User: The target is the ComR tetratricopeptide domain-containing protein from Streptococcus, possibly just one domain of it.

Target sequence: MLKPINHQIIEESTNYQHKLVVYVFEAKYYLEVENDKEKVEELYEKAIAFAKMLNDDILVKYLKMEKENDLARF

Starting nanobody: QVQLVESGGGSVQPGGSLRLSCVVSGYTFEVLMVGWFRQVPGKGLEWVSGIVILDGETYYADSVKGRFTISQDNAKNTVYLQMNSLKPEDTAMYYCAALALDEYNPSLRLYWGKGTQVTVSS

Backbone model:
């Protein structure tokens, strides 16, 4: 793990938008810099979970599409 | 196209201060988060700090917490990194990166600046 954003701080936040944005930021970092498929998948799953908590079905579908596109690069 | 330009790097003595700026420009639909990373030659990138633009929530690596402060001025599309109590180990090329969606790209992407050098030595 290359010293990414501290997940403990993220999990203590009650603002689901913050958690979602941070997870997507980190997923894109691991995609572009580390080329780490497992971390990309893990972080997208967390972002999608928070989008579901927001009851934002359009956002859930968007994130699933982004996840599939990014994972296909491996 | 989204462009990021860092500035404010330079040489200082240990204990000194510098303020880095990251100006985000181009035709952007939305910038969601900006982060600072640093790299010593021959080593990997290290995350330093981040700010979520919508509400200003900030995050720091343990190695800089209490010494560095990230902030934003949305009227200027600029994110700052105030670096105090600088140490020789803070010497690195500093890059900002933005998670953004622009007019011409429907996918979120990270956009990177070219970097600004910080050197802390006596």
């Amino acid at each position: 793990m290359l010293k990414p954003i501290n997940h403990q701080i993220i999990e203590e936040s009650t603002n689901y938008q913050h958690k979602l944005v941070v997870y997507v930021f980190e997923a894109k970092y691991y995609l572009e810099v580390e080329n780490d498929k497992e971390k990309v998948e893990e972080l997208y799953e967390k972002a999608i979970a928070f989008a579901k908590m927001l009851n934002d079905d359009i956002l859930v579908k968007y994130l699933k599409m982004e996840k599939e596109n990014d994972l296909a690069r491996f | 196209q989204v462009q990021l330009v860092e500035s404010g790097g330079g040489s200082v003595q240990p204990g000194g201060s510098l303020r880095l700026s990251c100006v985000v420009s181009g035709y952007t639909f939305e910038v969601l988060m900006v982060g600072w990373f640093r790299q010593v030659p021959g080593k990997g990138l290290e995350w330093v700090s981040g700010i979520v633009i919508l509400d200003g929530e900030t995050y720091y690596a343990d190695s800089v917490k209490g010494r560095f402060t990230i902030s934003q001025d949305n009227a200027k599309n600029t994110v700052y990194l105030q670096m105090n109590s600088l140490k020789p180990e803070d010497t690195a090329m500093y890059y900002c990166a933005a998670l953004a969606l622009d007019e011409y790209n429907p996918s979120l992407r990270l956009y990177w600046g070219k970097g600004t050098q910080v050197t802390v030595s006596s």

Where does the nanobody sit?

Advisor: It lies against the target's helices, on a surface that includes His18, Val21, Val22, Phe25, Lys28, Tyr29 and Tyr62. Numbering is sequential along each chain and follows no antibody scheme. The structures and the changes in binding all come from computational modelling of the interface, not from measurement.

User: What do Tyr59Leu and Pro106Phe do in the binder?

Advisor: Predicted binding is much stronger, so this mutant becomes the parent for further substitutions. In CDR2, Leu59 keeps target Val22 but loses Ile5. In CDR3, Phe106 makes the same backbone hydrogen bond to target Tyr62 as proline does. These contacts don't explain the gain.

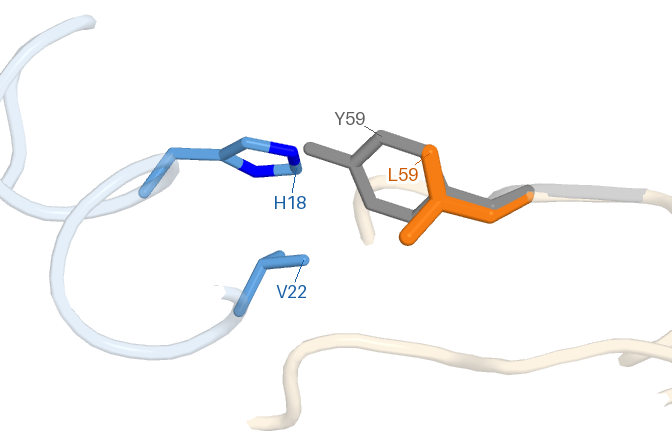
Tyr59Leu near target His18 and Val22, with the old side chain gray, the new one orange and target residues blue. Each close-up shows one of several predicted models, with close polar atoms joined by dashes; the text counts only contacts that most of the models share.

User: What about Leu54Glu with Leu99Ala?

Advisor: The pair is predicted to be very harmful, and no reliable pose emerges. In the parent, Leu54 rests on target Ile10, and Leu99 on target Val24 and Phe25. Adding charge to one hydrophobic contact or shrinking the other could be responsible.

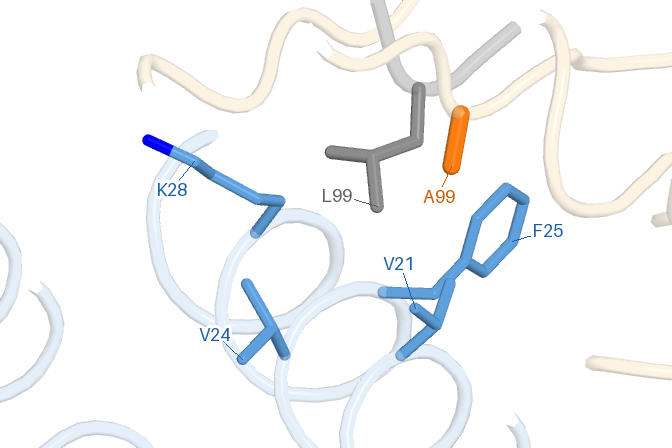
Leu99Ala with target Val21, Val24, Phe25 and Lys28.

User: And Met33Phe with Glu103His?

Advisor: Predicted binding is weaker. In CDR1, Phe33 covers target Val21, Val22 and Phe25 just as methionine does, while binder position 103 has no steady contact either way. A rigid ring may fit less well than a flexible chain.

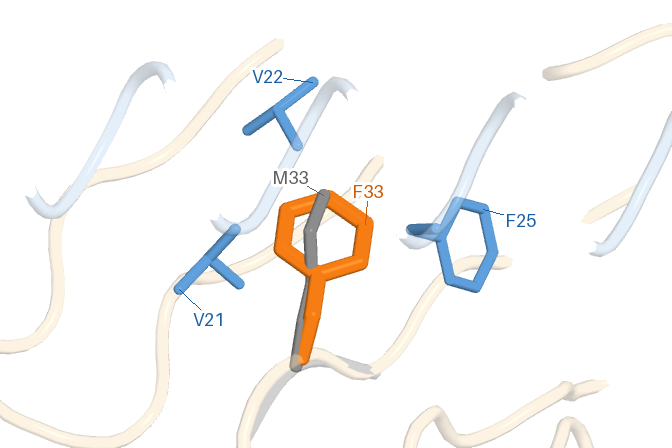
Met33Phe beside target Val21, Val22 and Phe25.

User: How do Glu103Leu and Leu110His fare?

Advisor: Predicted binding is far weaker, with no dependable pose. The parent's Leu110, in CDR3, nestles against target Phe25, Lys28 and Tyr29. Since binder Glu103 has no steady partner, polar histidine in that largely hydrophobic spot is the likelier cause.

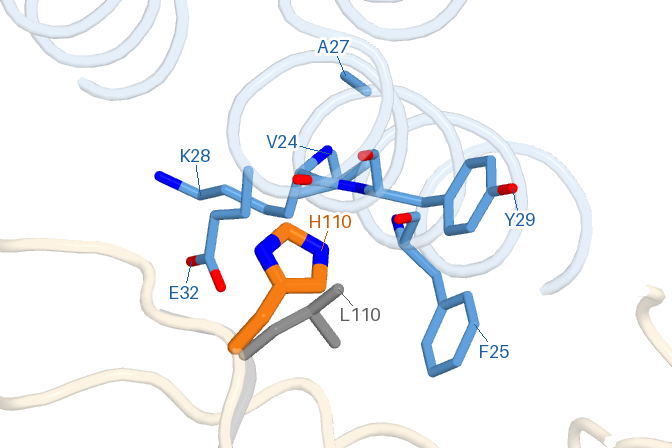
Leu110His laid onto the parent's pose, near target Phe25, Lys28 and Tyr29.

User: What happens with Leu99Ile and Glu103Tyr?

Advisor: Together they are predicted to be very harmful, and the binder cannot be placed confidently. Isoleucine matches leucine in size but branches nearer the backbone, which may spoil the fit against target Val24 and Phe25. The new tyrosine could also contribute.

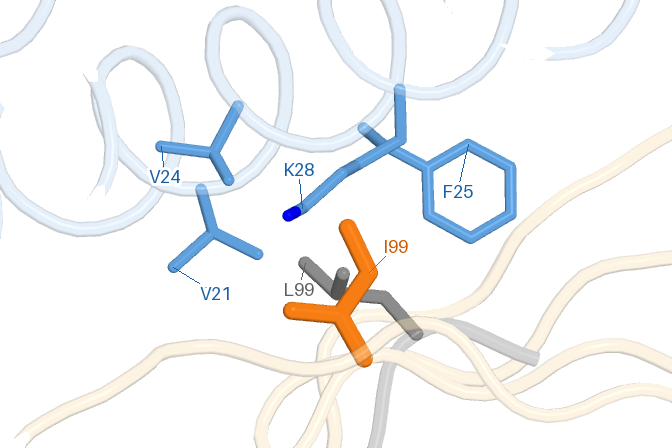
Leu99Ile with target Val21, Val24, Phe25 and Lys28.

User: And Val52Ile, Leu59Tyr and Ser107Arg?

Advisor: Predicted binding is stronger, making this the new parent, and the pose shifts. Where Ser107 only grazes target Tyr62, Arg107 forms salt bridges with target Glu66 and Asp70 and lies against Asn69, plausibly outweighing the nearby positive charge of target Lys28. In CDR2, the larger Ile52 keeps target His18 and adds Val21, while the restored Tyr59 still meets target Val22. No substitution is isolated here.

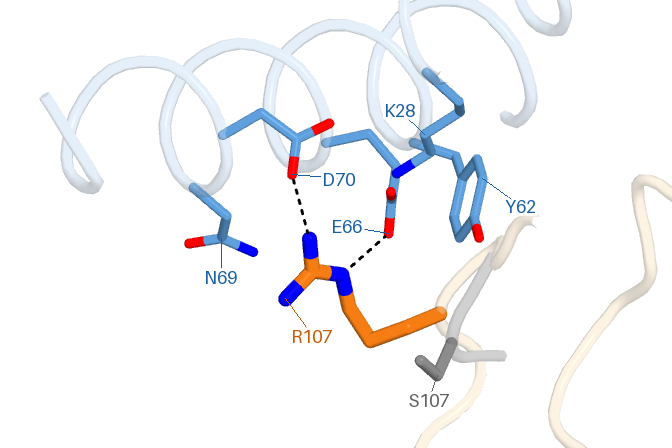
Ser107Arg among target Lys28, Tyr62, Glu66, Asn69 and Asp70.

User: What about Leu54His, Arg107Tyr and Leu110Ile?

Advisor: Predicted binding is much weaker, and the pose is uncertain. Tyrosine cannot replace arginine's salt bridges, and isoleucine may sit differently against target Phe25, Lys28 and Tyr29. Binder Leu54 has no steady contact to lose in this parent.

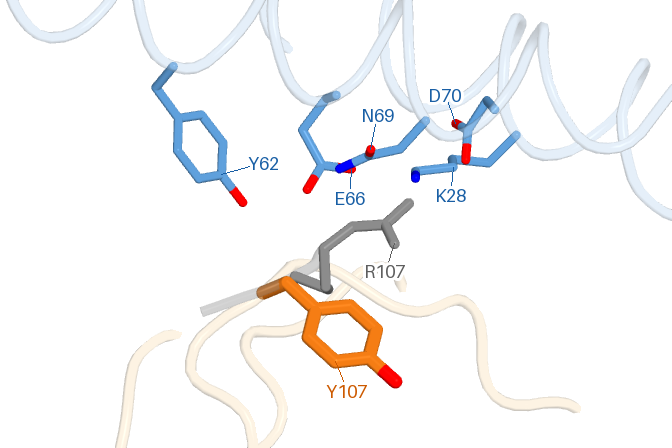
Arg107Tyr laid onto the parent's pose, near target Glu66, Asn69 and Asp70.

User: How about Ile52Thr, Phe106Leu and Arg107Ser?

Advisor: This set is predicted to be very harmful. Ser107 gives up the salt bridges to target Glu66 and Asp70, and the smaller, polar Thr52 only brushes target His18 and Val21. Either loss could matter. Leu106 retains the backbone bond to target Tyr62.

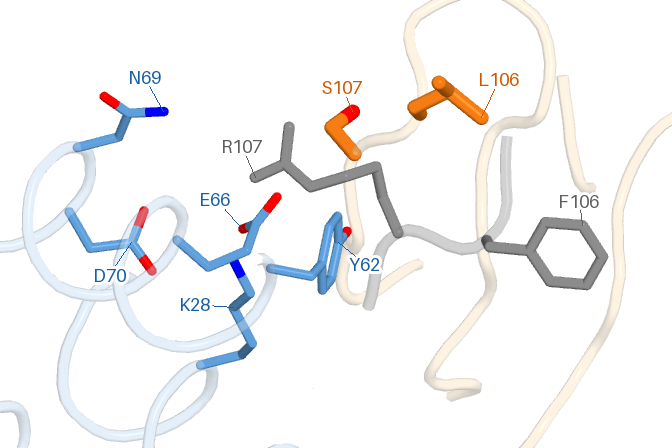
Arg107Ser and Phe106Leu with target Tyr62, Glu66 and Asp70.

User: What do Phe29His, Glu57Pro and Leu101Arg do?

Advisor: They are predicted to be harmless but bring no clear gain, so the parent stays. Binder position 29 has no steady contact, and Pro57 touches target His18 as glutamate does. Arg101 gains a hydrogen bond to target Tyr62 while binder Leu108 loses one, perhaps an even trade.

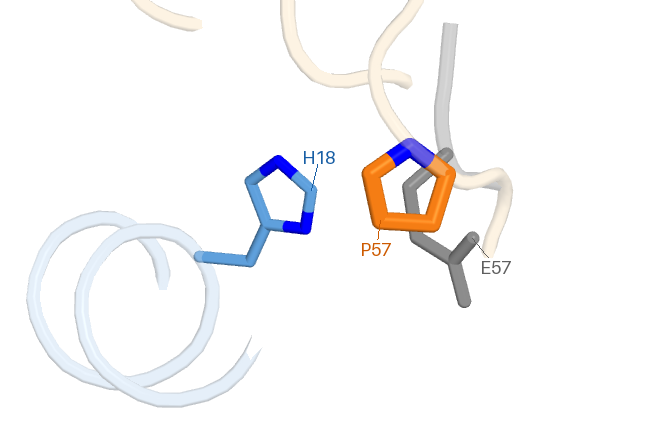
Glu57Pro beside target His18.

User: And Asp55Lys, Leu99Phe and Leu101Arg?

Advisor: Predicted binding is far weaker, without a reliable pose. Arg101 is tolerated in the previous mutant, which points to the other two. Lysine may disrupt Asp55's hydrogen bond to target His18, and phenylalanine may crowd target Val24 and Phe25.

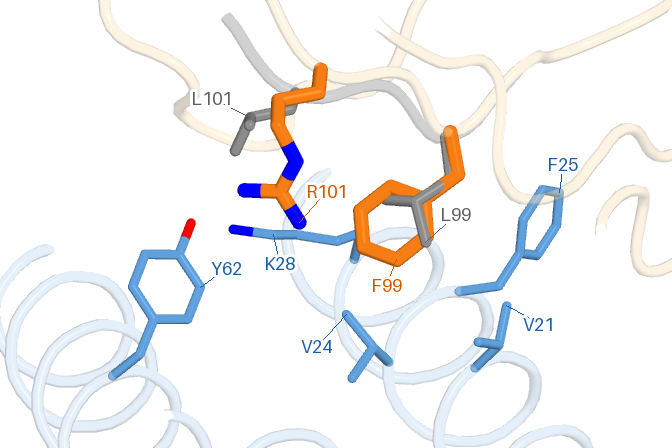
Leu99Phe and Leu101Arg laid onto the parent's pose, near target Val24, Phe25 and Tyr62.

User: What about Val34Leu, Asp55Asn and Leu110Tyr?

Advisor: The combination is predicted to be very harmful, leaving the pose unresolved. Tyrosine may be too bulky or polar for leucine's place by target Phe25 and Tyr29. However, enlarging binder Val34 near target Phe25, or neutralizing binder Asp55 at target His18, could also hurt.

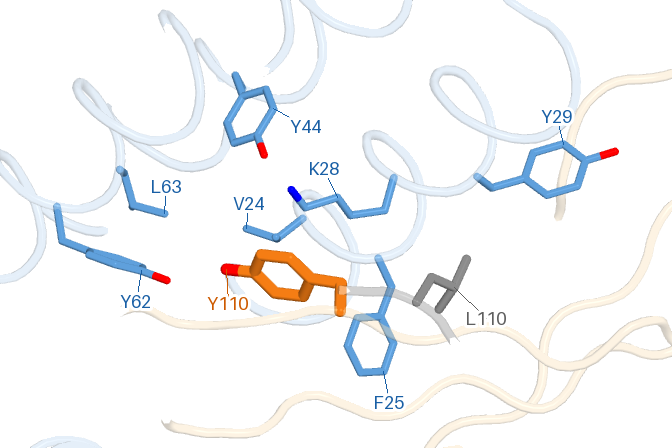
Leu110Tyr with target residues including Phe25, Lys28 and Tyr29.

User: How do Glu57Thr, Tyr59Leu and Arg107Ser fare?

Advisor: Predicted binding is much weaker. Thr57 gains a hydrogen bond to target His18, but Leu59 hardly reaches target Val22, Ile52 loses target Val21, and the salt bridges vanish. Both Ser107 mutants of this parent fare badly, suggesting that arginine matters.

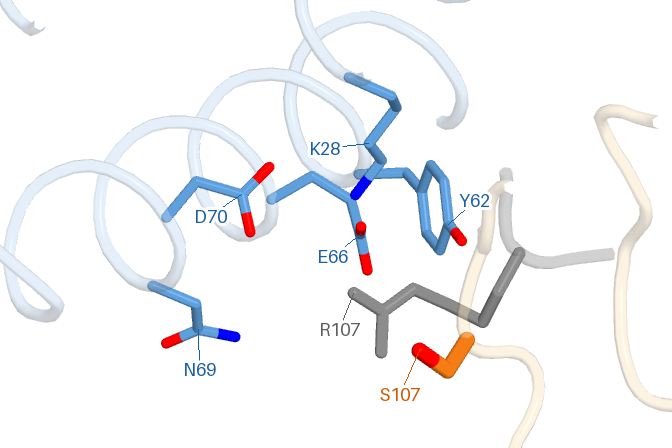
Arg107Ser among target Lys28, Tyr62, Glu66, Asn69 and Asp70.

User: And Val31Ile, Gly56Ser and Phe106Leu?

Advisor: Predicted binding is essentially unchanged, and the parent is kept. Binder positions 31 and 56 make no steady contact before or after. Position 106 bonds to target Tyr62 through its backbone, which may be why leucine serves as well as phenylalanine.

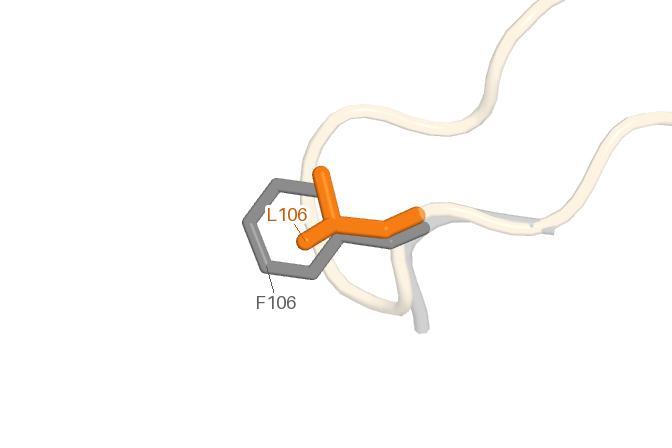
Phe106Leu, with no target residue close enough to draw.

User: What happens with Leu32Arg, Gly35Glu and Leu101Ile?

Advisor: They are predicted to be very harmful. Arg32 and Glu35 press on target Val21 and Phe25 respectively, which the old residues only skim, while position 101 still just grazes target Tyr62. The pose shifts, and binder Ile52 and Tyr59 lose target Val21 and Val22. Bulky charges probably suit this hydrophobic surface poorly.

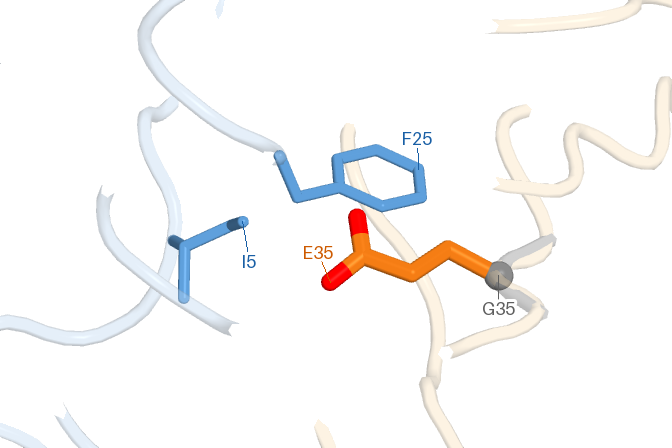
Gly35Glu near target Ile5 and Phe25, with the parent laid onto the new pose.

User: What about Thr28Gly, Glu57Pro and Glu103Leu?

Advisor: These are predicted to be helpful, and the mutant becomes the parent. Pro57 keeps the contact with target His18, and binder positions 28 and 103 still have no steady partner. Binder Asp55 and Leu108 even lose hydrogen bonds to target His18 and Tyr62, so the contacts leave the gain unexplained.

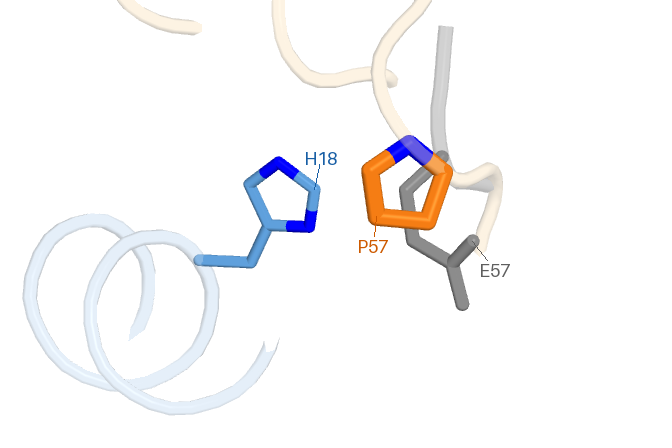
Glu57Pro next to target His18.

User: And Arg107Lys with Leu110Phe?

Advisor: Predicted binding is weaker. Lys107 keeps the positive charge but forms neither salt bridge, suggesting that arginine's reach and shape count. Phe110 retains leucine's contacts and adds target Glu32, but binder Leu45 loses target Val33, so either substitution may contribute.

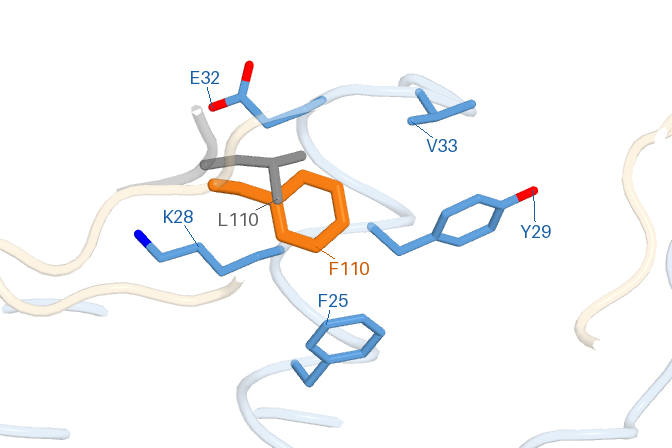
Leu110Phe with target Phe25, Lys28, Tyr29, Glu32 and Val33.

User: How about Leu32Ile with Leu110Val?

Advisor: This pair is predicted to be harmful. Ile32 sits more closely on target Val21, but the shorter Val110 holds only target Phe25 and Lys28, losing Tyr29. Binder Tyr59 also leaves target Val22. These losses may outweigh the contacts gained elsewhere.

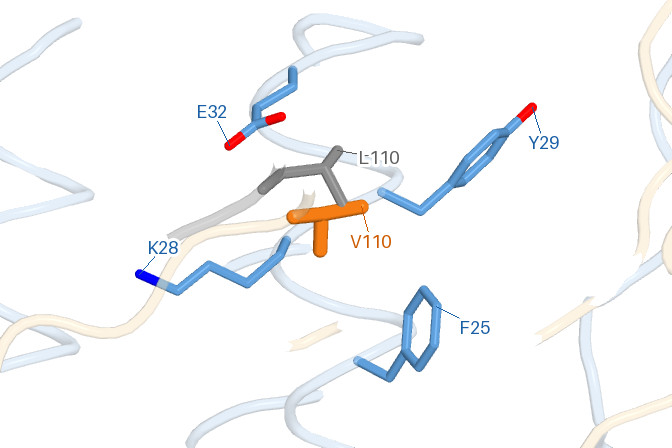
Leu110Val beside target Phe25, Lys28, Tyr29 and Glu32.

User: Which design comes out best overall?

Advisor: The current parent, which carries Thr28Gly, Val52Ile, Glu57Pro, Glu103Leu, Pro106Phe and Ser107Arg. Its predicted binding is much stronger than the starting design's, and its interface is modelled with confidence.

Its sequence: QVQLVESGGGSVQPGGSLRLSCVVSGYGFEVLMVGWFRQVPGKGLEWVSGIIILDGPTYYADSVKGRFTISQDNAKNTVYLQMNSLKPEDTAMYYCAALALDLYNFRLRLYWGKGTQVTVSS

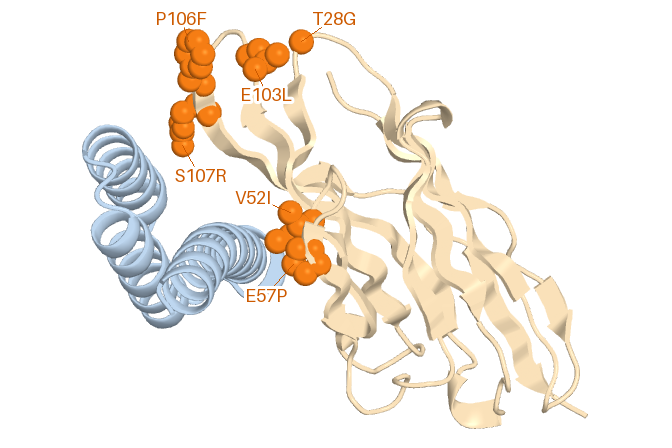
The whole final complex, with the target pale blue, the binder pale orange and side chains that differ from the start as orange spheres.

User: So what does this target want from a binder?

Advisor: The predictions favor closely fitted hydrophobic side chains around target Phe25: Met33, Phe37, Leu99 and Leu110 of the binder. Every mutant replacing either leucine does worse, though always alongside other substitutions. Binder Ile52 and Tyr59 extend this cover to target Val21 and Val22, and framework Leu45 and Trp112 reach target Val33.

They also favor arginine at binder position 107, paired with target Glu66 and Asp70. On either side, the backbones of positions 106 and 108 hydrogen-bond to target Tyr62 and Lys28, and 106 accepts phenylalanine or leucine.

The changes to avoid, on these predictions, are reshaping Leu99 or Leu110, putting charged side chains against target Val21 and Phe25, and replacing Arg107, even with lysine.